# Design review: a minibinder for a Rhizobium/Agrobacterium plasmid stabilization protein

The target is the plasmid stabilization system protein from the Rhizobium/Agrobacterium group.

Target sequence: MSYRLQYTHEFYEDFERYYGNLAEIDLQLAERVFDAMQKAMKVLEDFPFAGRRAAAENAFARELLVPFGSSGYILLYEVEDSETVTILAVRHQREDDYH

Starting minibinder sequence: SINMSRATVQYKAREIAKIKDLKEKEEFLQELLRPMIAQVEEDPDAVNVFTGKGGAGPPTEAEVKKFLAKLHFLLRLAVFDPTLAVEGLQELIA

Here is the predicted structure of the unmutated complex.
């Protein structure tokens, strides 16, 4: 059976901000990041352990890389039990081109 | 202010998800804005939903674009978290 996903307000606020910043540039770009994130959520519904363990002390915390262009996003999530995944946060994997 | 029920949000989210063409999505979103623009025109002293400011007059193109992005995000979000999306939409247009 698929896992049920639930989302924190922190995730929503950060994802909305990333989407909004992209949409100000190009709505098609914002649509692509939303599609990438939605695809990542479907992966977690079926494969909640696909992400690596986070380095932190929380044994349930995991990180999933969501590729996007030359960079990507990191989903921080937690497997609550045998049926539930909580999406805790999202951050942009900084593409730092100090070049 | 415009009040959107959960059922209305889910319906609008399903409709916009069927639209593949970017110009058609923009037209769909502009039709959603039409009542909000009319509301500003009828009471220019009221708080403008696009800016959160009263007495500012009609919104600029940049203000409309920013509002459209937020609206579109929340309608897309409703496909997989309708409760959060309804809360966000009600706060956006309240």
């Amino acid at each position: 059976m698929s896992y049920r996903l639930q989302y924190t307000h922190e995730f929503y606020e950060d994802f909305e901000r990333y989407y909004g910043n992209l949409a100000e540039i190009d709505l098609q770009l914002a649509e692509r990041v939303f599609d990438a994130m939605q695809k990542a959520m479907k992966v977690l519904e079926d494969f909640p352990f696909a992400g690596r363990r986070a380095a932190a002390e929380n044994a349930f915390a995991r990180e999933l890389l969501v590729p996007f262009g030359s960079s990507g996003y990191i989903l921080l999530y937690e497997v609550e039990d045998s049926e539930t995944v909580t999406i805790l946060a999202v951050r942009h994997q900084r593409e730092d081109d100090y070049h | 202010s415009i009040n959107m029920s959960r059922a209305t949000v889910q319906y609008k989210a399903r409709e916009i998800a069927k639209i593949k063409d970017l110009k058609e999505k923009e037209e769909f979103l502009q039709e959603l804005l039409r009542p909000m623009i009319a509301q500003v025109e009828e009471d220019p002293d009221a708080v403008n939903v696009f800016t959160g400011k009263g007495g500012a007059g009609p919104p600029t193109e940049a203000e409309v674009k920013k509002f459209l992005a937020k609206l579109h995000f929340l309608l897309r979000l409703a496909v997989f978290d309708p409760t959060l999306a309804v809360e966000g939409l009600q706060e956006l247009i309240a």

Every structure and outcome described here is a computed prediction, with no binding measurements behind it.

## Step 1: p.Arg76Ile

The substitution p.Arg76Ile, in binder helix 4, is expected to reduce affinity sharply relative to the starting design. Arg76 forms salt bridges with target Glu31 and Asp35 and lies against target Phe34. With isoleucine, the binder cannot be placed reliably, probably because a short, neutral side chain offers nothing to these acids. The starting design remains the running best.

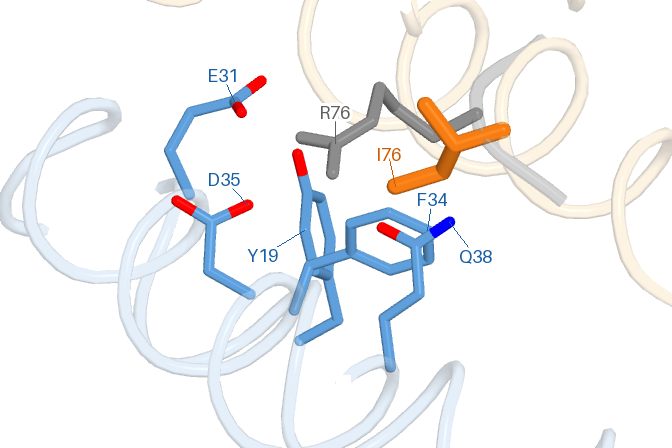
Binder p.Arg76Ile, with the old side chain in gray, the new one in orange, and target residues including Glu31, Phe34 and Asp35 in blue. Only one of the repeated predictions is pictured each time, with dashes for its possible hydrogen bonds; the text counts only contacts that most of the models share.

## Step 2: p.Arg76Met

At the same position, p.Arg76Met is computed to be unfavorable and is dropped. Methionine is long and flexible like arginine, but it cannot form the salt bridges to target Glu31 and Asp35, and the binding geometry is again uncertain. Reach without charge appears insufficient.

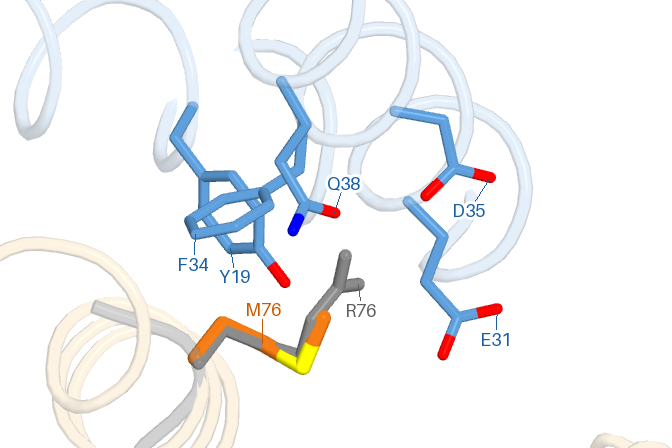
Binder p.Arg76Met with target Tyr19, Glu31, Phe34, Asp35 and Gln38.

## Step 3: p.His72Leu

With p.His72Leu in helix 4, predicted affinity is essentially unchanged. His72 hydrogen-bonds to target Tyr19 and Glu31, whereas leucine rests against target Leu27. Binder Lys25 also loses its salt bridge to Glu31. The new hydrophobic contact may offset these polar losses. The running best keeps histidine.

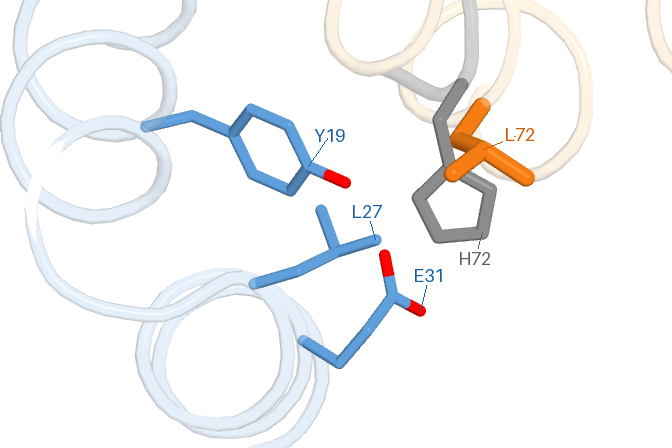
Binder p.His72Leu beside target Tyr19, Leu27 and Glu31.

## Step 4: p.Phe73His

On making p.Phe73His in helix 4, the modelled interface deteriorates severely. Phe73 sits among target Tyr12, Phe15, Glu16, Tyr19 and Phe34, and the histidine variant has no dependable bound arrangement. A smaller, more polar ring seems a poor match for this largely aromatic pocket. Phe73 stays.

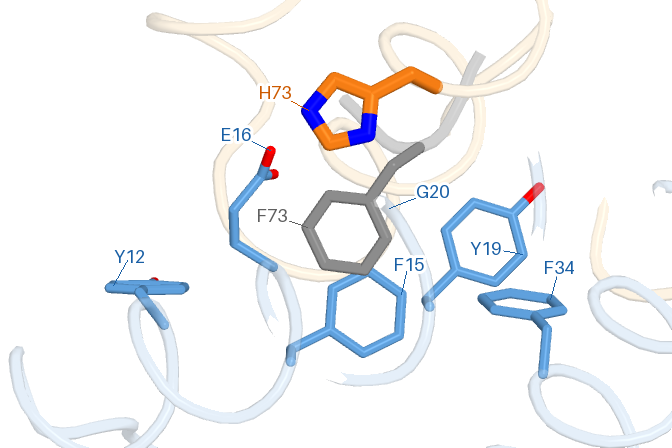
Binder p.Phe73His among target residues including Tyr12, Phe15, Tyr19 and Phe34.

## Step 5: p.Val79Asn

The helix 4 substitution p.Val79Asn is computed to be neutral and is not kept. Valine only grazes target Gln38, and asparagine finds no consistent partner. Binder Phe73 and Leu74 lose their packing against target Tyr12 at no evident cost. Position 79 probably tolerates a polar group because it is peripheral.

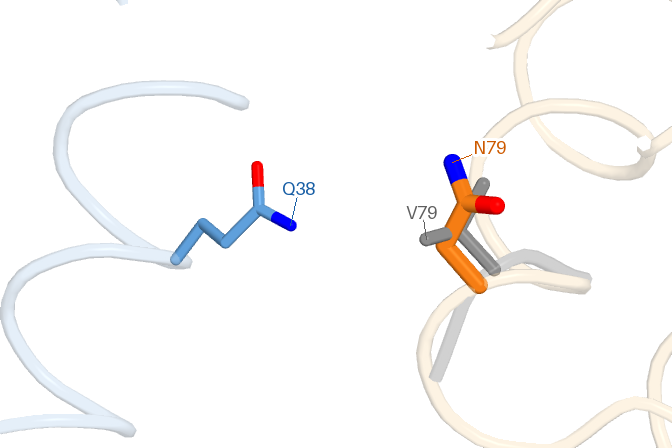
Binder p.Val79Asn with target Gln38.

## Step 6: p.Leu84Glu

In helix 5, p.Leu84Glu is expected to leave affinity much as it is. Glutamate leans on target Tyr12 as leucine does. That tyrosine gains a hydrogen bond from Asp81 in the binder's loop but loses packing from binder Phe73 and Leu74, changes that may cancel. The running best stands.

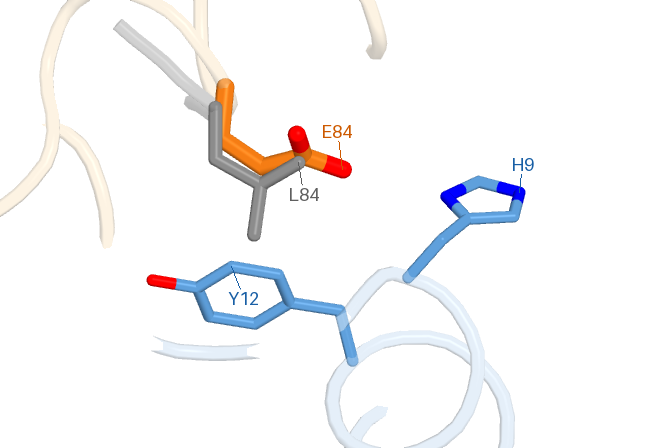
Binder p.Leu84Glu next to target His9 and Tyr12.

## Step 7: p.Leu22Thr + p.Arg76Ile

The pair p.Leu22Thr + p.Arg76Ile is computed to be strongly unfavorable and is discarded. In the running best, Leu22 of helix 2 contacts target Leu27 and Gln28, while Arg76 pairs with target Glu31 and Asp35. The variant yields no trustworthy complex. Since p.Arg76Ile alone behaves similarly in step 1, losing arginine could account for the result.

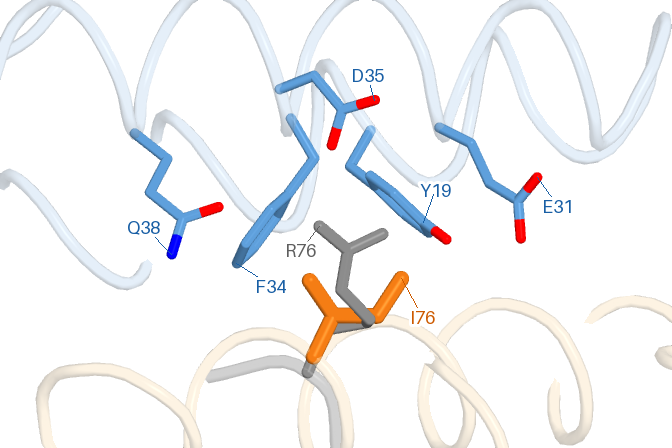
Binder p.Arg76Ile, one substitution of the pair, with target residues including Glu31, Phe34 and Asp35.

## Step 8: p.Glu26Gln + p.Leu74Ala

With p.Glu26Gln + p.Leu74Ala, in helices 2 and 4 respectively, the modelled interface holds level. Gln26 settles against target Leu27, which glutamate only skims, while Ala74 gives up most of leucine's contact with target Tyr12. Binder His72 loses its hydrogen bond to target Glu31. The individual effects cannot be separated here, and the pair is not adopted.

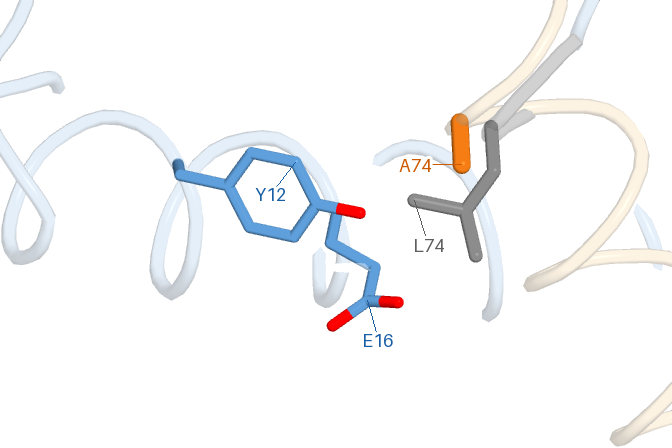
Binder p.Leu74Ala with target Tyr12 and Glu16.

## Step 9: p.Leu77Phe

Introducing p.Leu77Phe in helix 4 is expected to enhance affinity, and this variant becomes the running best. Leucine reaches only target Tyr12, whereas phenylalanine also engages Phe11 and Phe15. Nearby, binder Val79 gains contact with target Phe34, and binder Phe80 with target Phe15 and Met41.

The larger ring probably fills the aromatic surface more completely. That appears to outweigh losing the hydrogen bond from binder His72 to target Glu31 and the packing of binder Leu84 against target Tyr12.

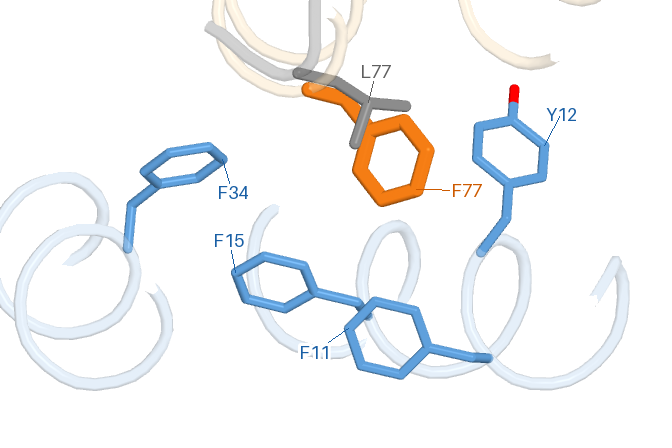
Binder p.Leu77Phe among target Phe11, Tyr12, Phe15 and Phe34.

## Step 10: p.His72Val

Against the new running best, p.His72Val is computed to make little difference and is not kept. Histidine hydrogen-bonds to target Tyr19 and lies against Glu31; valine hardly reaches either. Binder Arg76 gains a hydrogen bond to target Gln38, and binder Leu22 parts from target Leu27. As in step 3, histidine's polar contacts seem dispensable.

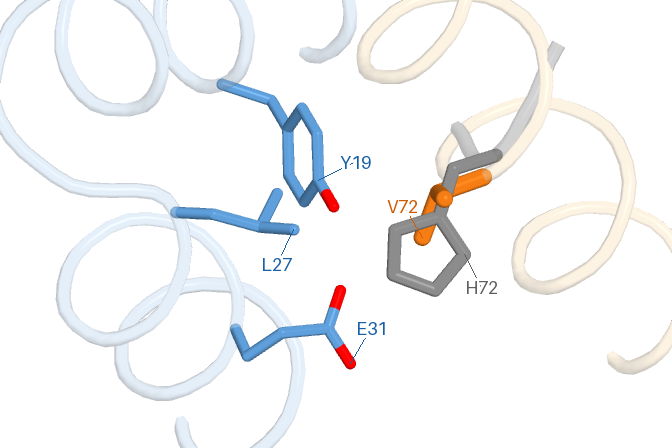
Binder p.His72Val with target Tyr19, Leu27 and Glu31.

## Step 11: p.Arg76Trp + p.Phe80Ser

Combining p.Arg76Trp + p.Phe80Ser in helix 4 is expected to reduce affinity greatly. Tryptophan cannot replace arginine's salt bridges to target Glu31 and Asp35, and serine is much smaller than the ring that covers target Tyr7, Phe15, Phe34, Gln38 and Met41. No reliable binding mode emerges. Either loss could be responsible, and neither substitution goes forward.

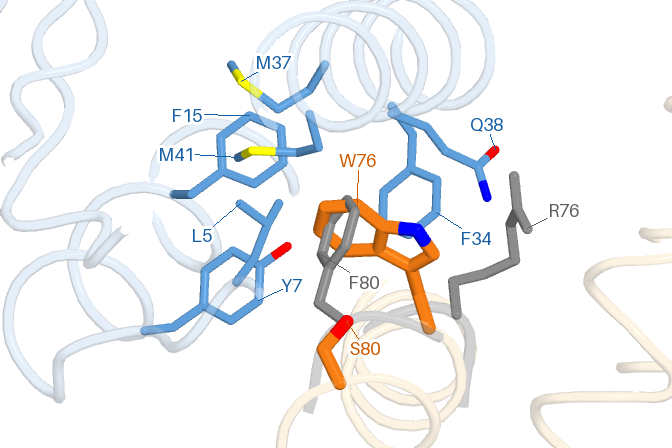
Binder p.Arg76Trp + p.Phe80Ser with target residues including Tyr7, Phe15, Phe34, Gln38 and Met41.

## Step 12: p.Leu22Thr

On its own, p.Leu22Thr in helix 2 leaves predicted affinity about the same. Leucine touches target Leu27 and Gln28, and the smaller threonine retains Leu27. This tolerance supports attributing the outcome of step 7 to binder position 76. The running best retains Leu22.

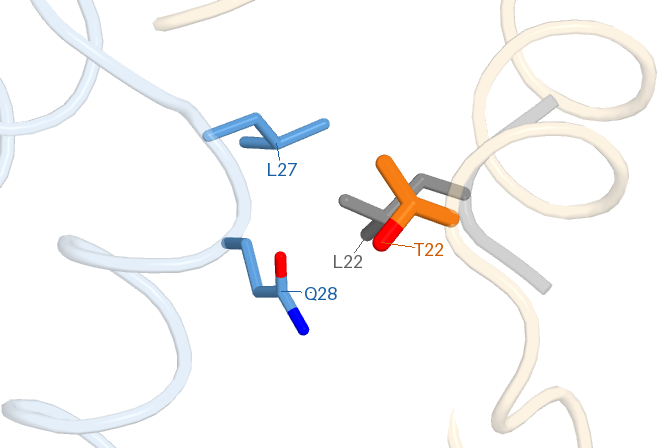
Binder p.Leu22Thr beside target Leu27 and Gln28.

## Step 13: p.Phe77Asn

With p.Phe77Asn, the modelled interface deteriorates markedly. The helix 4 ring that meets target Phe11, Tyr12 and Phe15 gives way to a small polar amide, and the binder's placement becomes uncertain. Together with step 9, this suggests that the site rewards a broad hydrophobic side chain. Phe77 stays.

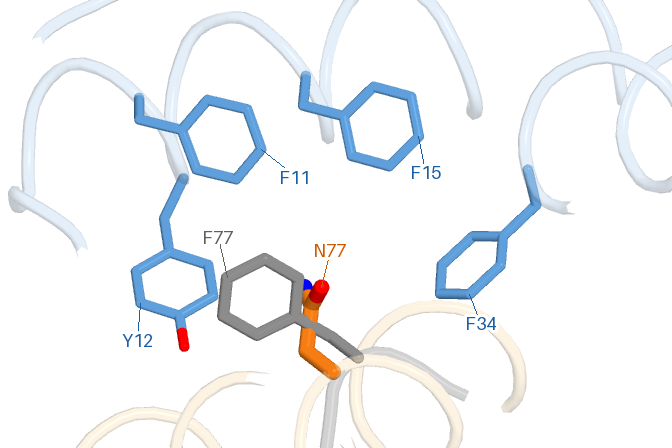
Binder p.Phe77Asn with target Phe11, Tyr12, Phe15 and Phe34.

## Step 14: p.Phe73Leu

The helix 4 substitution p.Phe73Leu is computed to be highly unfavorable and is dropped. Leucine keeps the same target neighbors, Tyr12, Phe15, Glu16, Tyr19 and Phe34, so its own contacts do not explain the decline. Binder Phe77 and Phe80 both lose target Phe15, although Phe77 gains target Tyr7 and binder Leu84 regains target Tyr12. The phenyl ring may fit more snugly and help seat the rest of the helix.

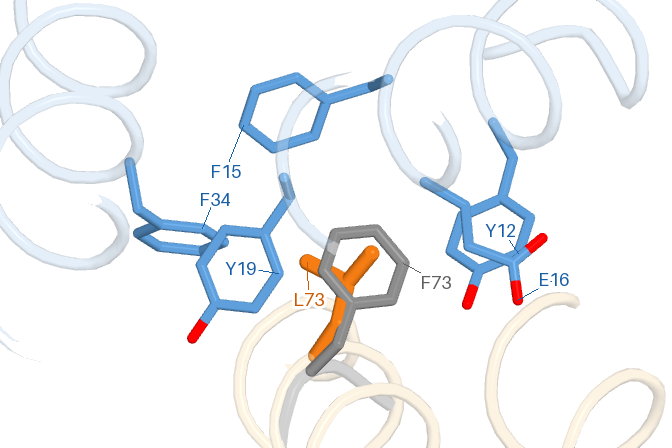
Binder p.Phe73Leu among target Tyr12, Phe15, Glu16, Tyr19 and Phe34.

## Step 15: p.Leu74Ala

When p.Leu74Ala is made alone, the modelled interface improves, giving a new running best. Leucine presses against target Tyr12, which alanine only brushes. Binder Phe77 gains target Tyr7, while binder Phe80 loses target Phe15. Less bulk may let helix 4 settle more comfortably. The same substitution is part of a neutral pair in step 8, so its benefit may depend on Phe77 or be masked there by p.Glu26Gln.

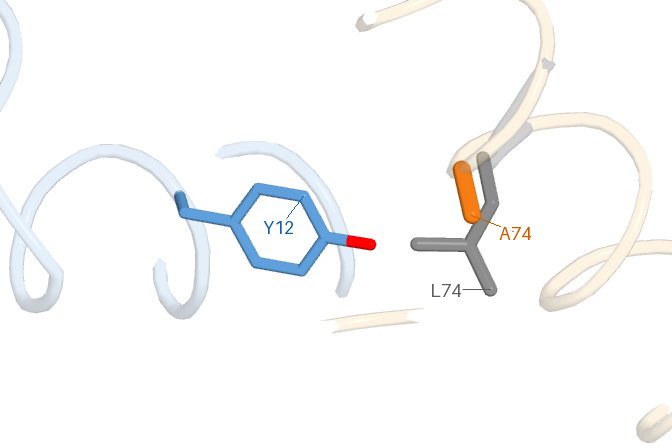
Binder p.Leu74Ala beside target Tyr12.

## Step 16: p.Val79Glu + p.Phe80Leu

Together, p.Val79Glu + p.Phe80Leu in helix 4 are expected to enhance affinity, and both enter the running best. Position 79 trades packing against target Phe34 for a glancing contact with Gln38. Leu80 keeps phenylalanine's contacts with target Tyr7, Phe34 and Gln38 but loses Met41.

Hydrogen bonds form from binder His72 to target Glu31 and from binder Arg76 to target Gln38. These may outweigh both the lost packing and a potentially repulsive approach of binder Glu91 to target Glu13. Neither substitution can be credited separately.

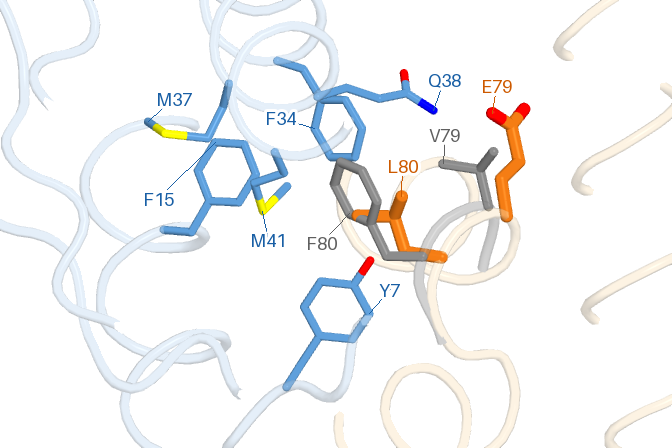
Binder p.Val79Glu + p.Phe80Leu with target residues including Tyr7, Phe34, Gln38 and Met41.

## Step 17: p.Glu26Trp

In helix 2, p.Glu26Trp is computed to be strongly favorable and joins the running best. Glutamate lies against target Leu27, yet tryptophan makes no persistent contact with the target. Binder His72 gains packing against target Tyr19, binder Leu22 leaves target Leu27 and Gln28, and binder Lys25 loses its salt bridge to target Glu31. These contacts do not explain so large a gain. An indirect effect on the binder's own packing or orientation is possible.

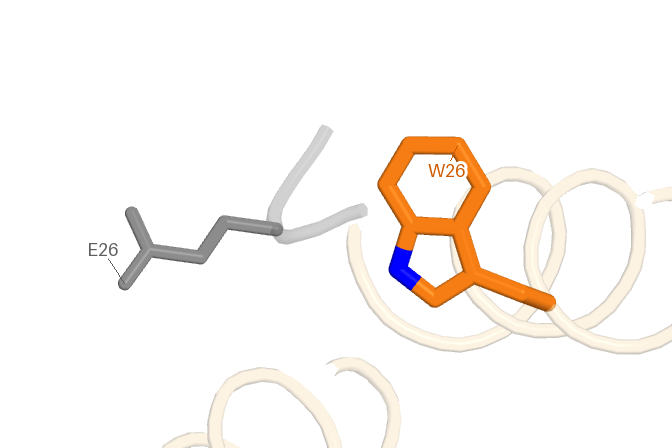
Binder p.Glu26Trp, with the old binder overlaid on the new pose and no target residue near enough to draw.

## Step 18: p.Leu84Ile

No appreciable change in affinity is expected from p.Leu84Ile in helix 5. Leucine now contacts target Tyr7 and His9. Isoleucine adds target Thr8 and Tyr12, but binder Phe77 loses target Phe15, so a gain at the edge may be offset in the center. The running best keeps leucine.

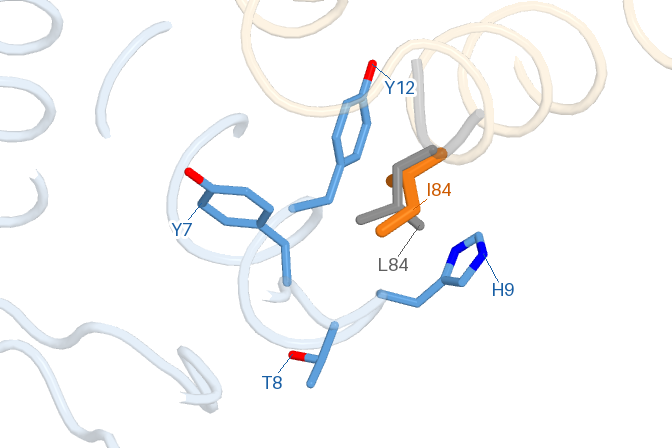
Binder p.Leu84Ile alongside target Tyr7, Thr8, His9 and Tyr12.

## Step 19: p.Phe73Ile

The helix 4 substitution p.Phe73Ile is expected to reduce affinity steeply and is not carried forward. Isoleucine retains target Tyr12, Phe15, Glu16 and Tyr19 but meets Gly20 in place of Phe34. Binder Ala69 gains target Ala23 and Glu24, and binder Lys70 exchanges packing for a salt bridge with target Glu16. Meanwhile, binder Arg76 loses its salt bridge to target Asp35 and its hydrogen bond to Gln38. The shorter, branched side chain may shift the helix, again suggesting that hydrophobicity alone cannot replace this ring.

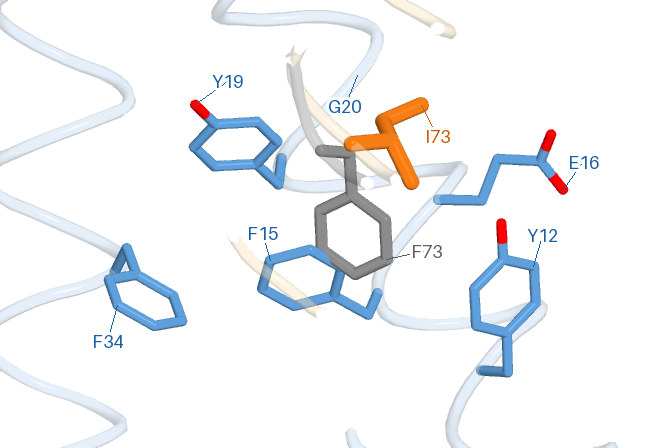
Binder p.Phe73Ile among target Tyr12, Phe15, Glu16, Tyr19, Gly20 and Phe34.

## The best design

The best design overall comes from step 17 and carries p.Glu26Trp + p.Leu74Ala + p.Leu77Phe + p.Val79Glu + p.Phe80Leu. It is computed to be far more favorable than the start, and its interface is predicted with confidence.

Final sequence: SINMSRATVQYKAREIAKIKDLKEKWEFLQELLRPMIAQVEEDPDAVNVFTGKGGAGPPTEAEVKKFLAKLHFALRFAELDPTLAVEGLQELIA

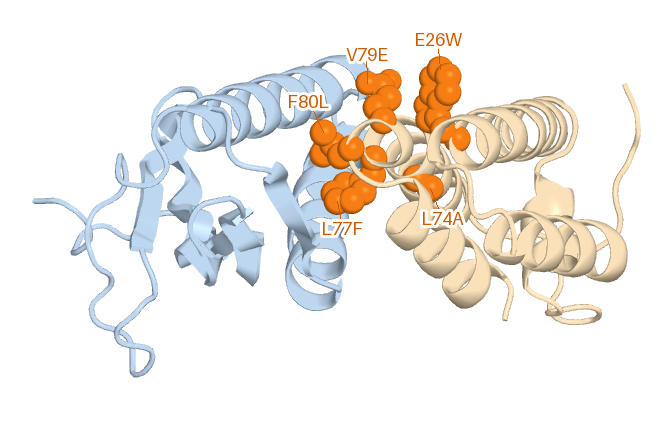
The whole final complex, with the target in pale blue, the binder in pale orange, and side chains that differ from the start as orange spheres.

## What this target wants from a binder

The predictions favor an interface carried by binder helix 4, chiefly through positions 73, 76 and 77. Phenylalanine is preferred at both 73 and 77, facing the target's aromatic surface around Tyr12, Phe15 and Phe34. Arginine is preferred at 76, where it pairs with target Glu31 and Asp35 and hydrogen-bonds to Gln38.

Around this core, the predictions favor a small alanine at binder position 74 when Phe77 is present. Hydrophobic Leu80 covers target Tyr7 and Phe34, though its advantage is seen only together with binder Glu79. Binder Trp26 is strongly favored for reasons that remain unclear. Binder positions 22, 72, 79 and 84 tolerate the replacements tried.

The changes to avoid, as modelled, are histidine or aliphatic side chains at 73, uncharged side chains at 76, and a small polar residue at 77.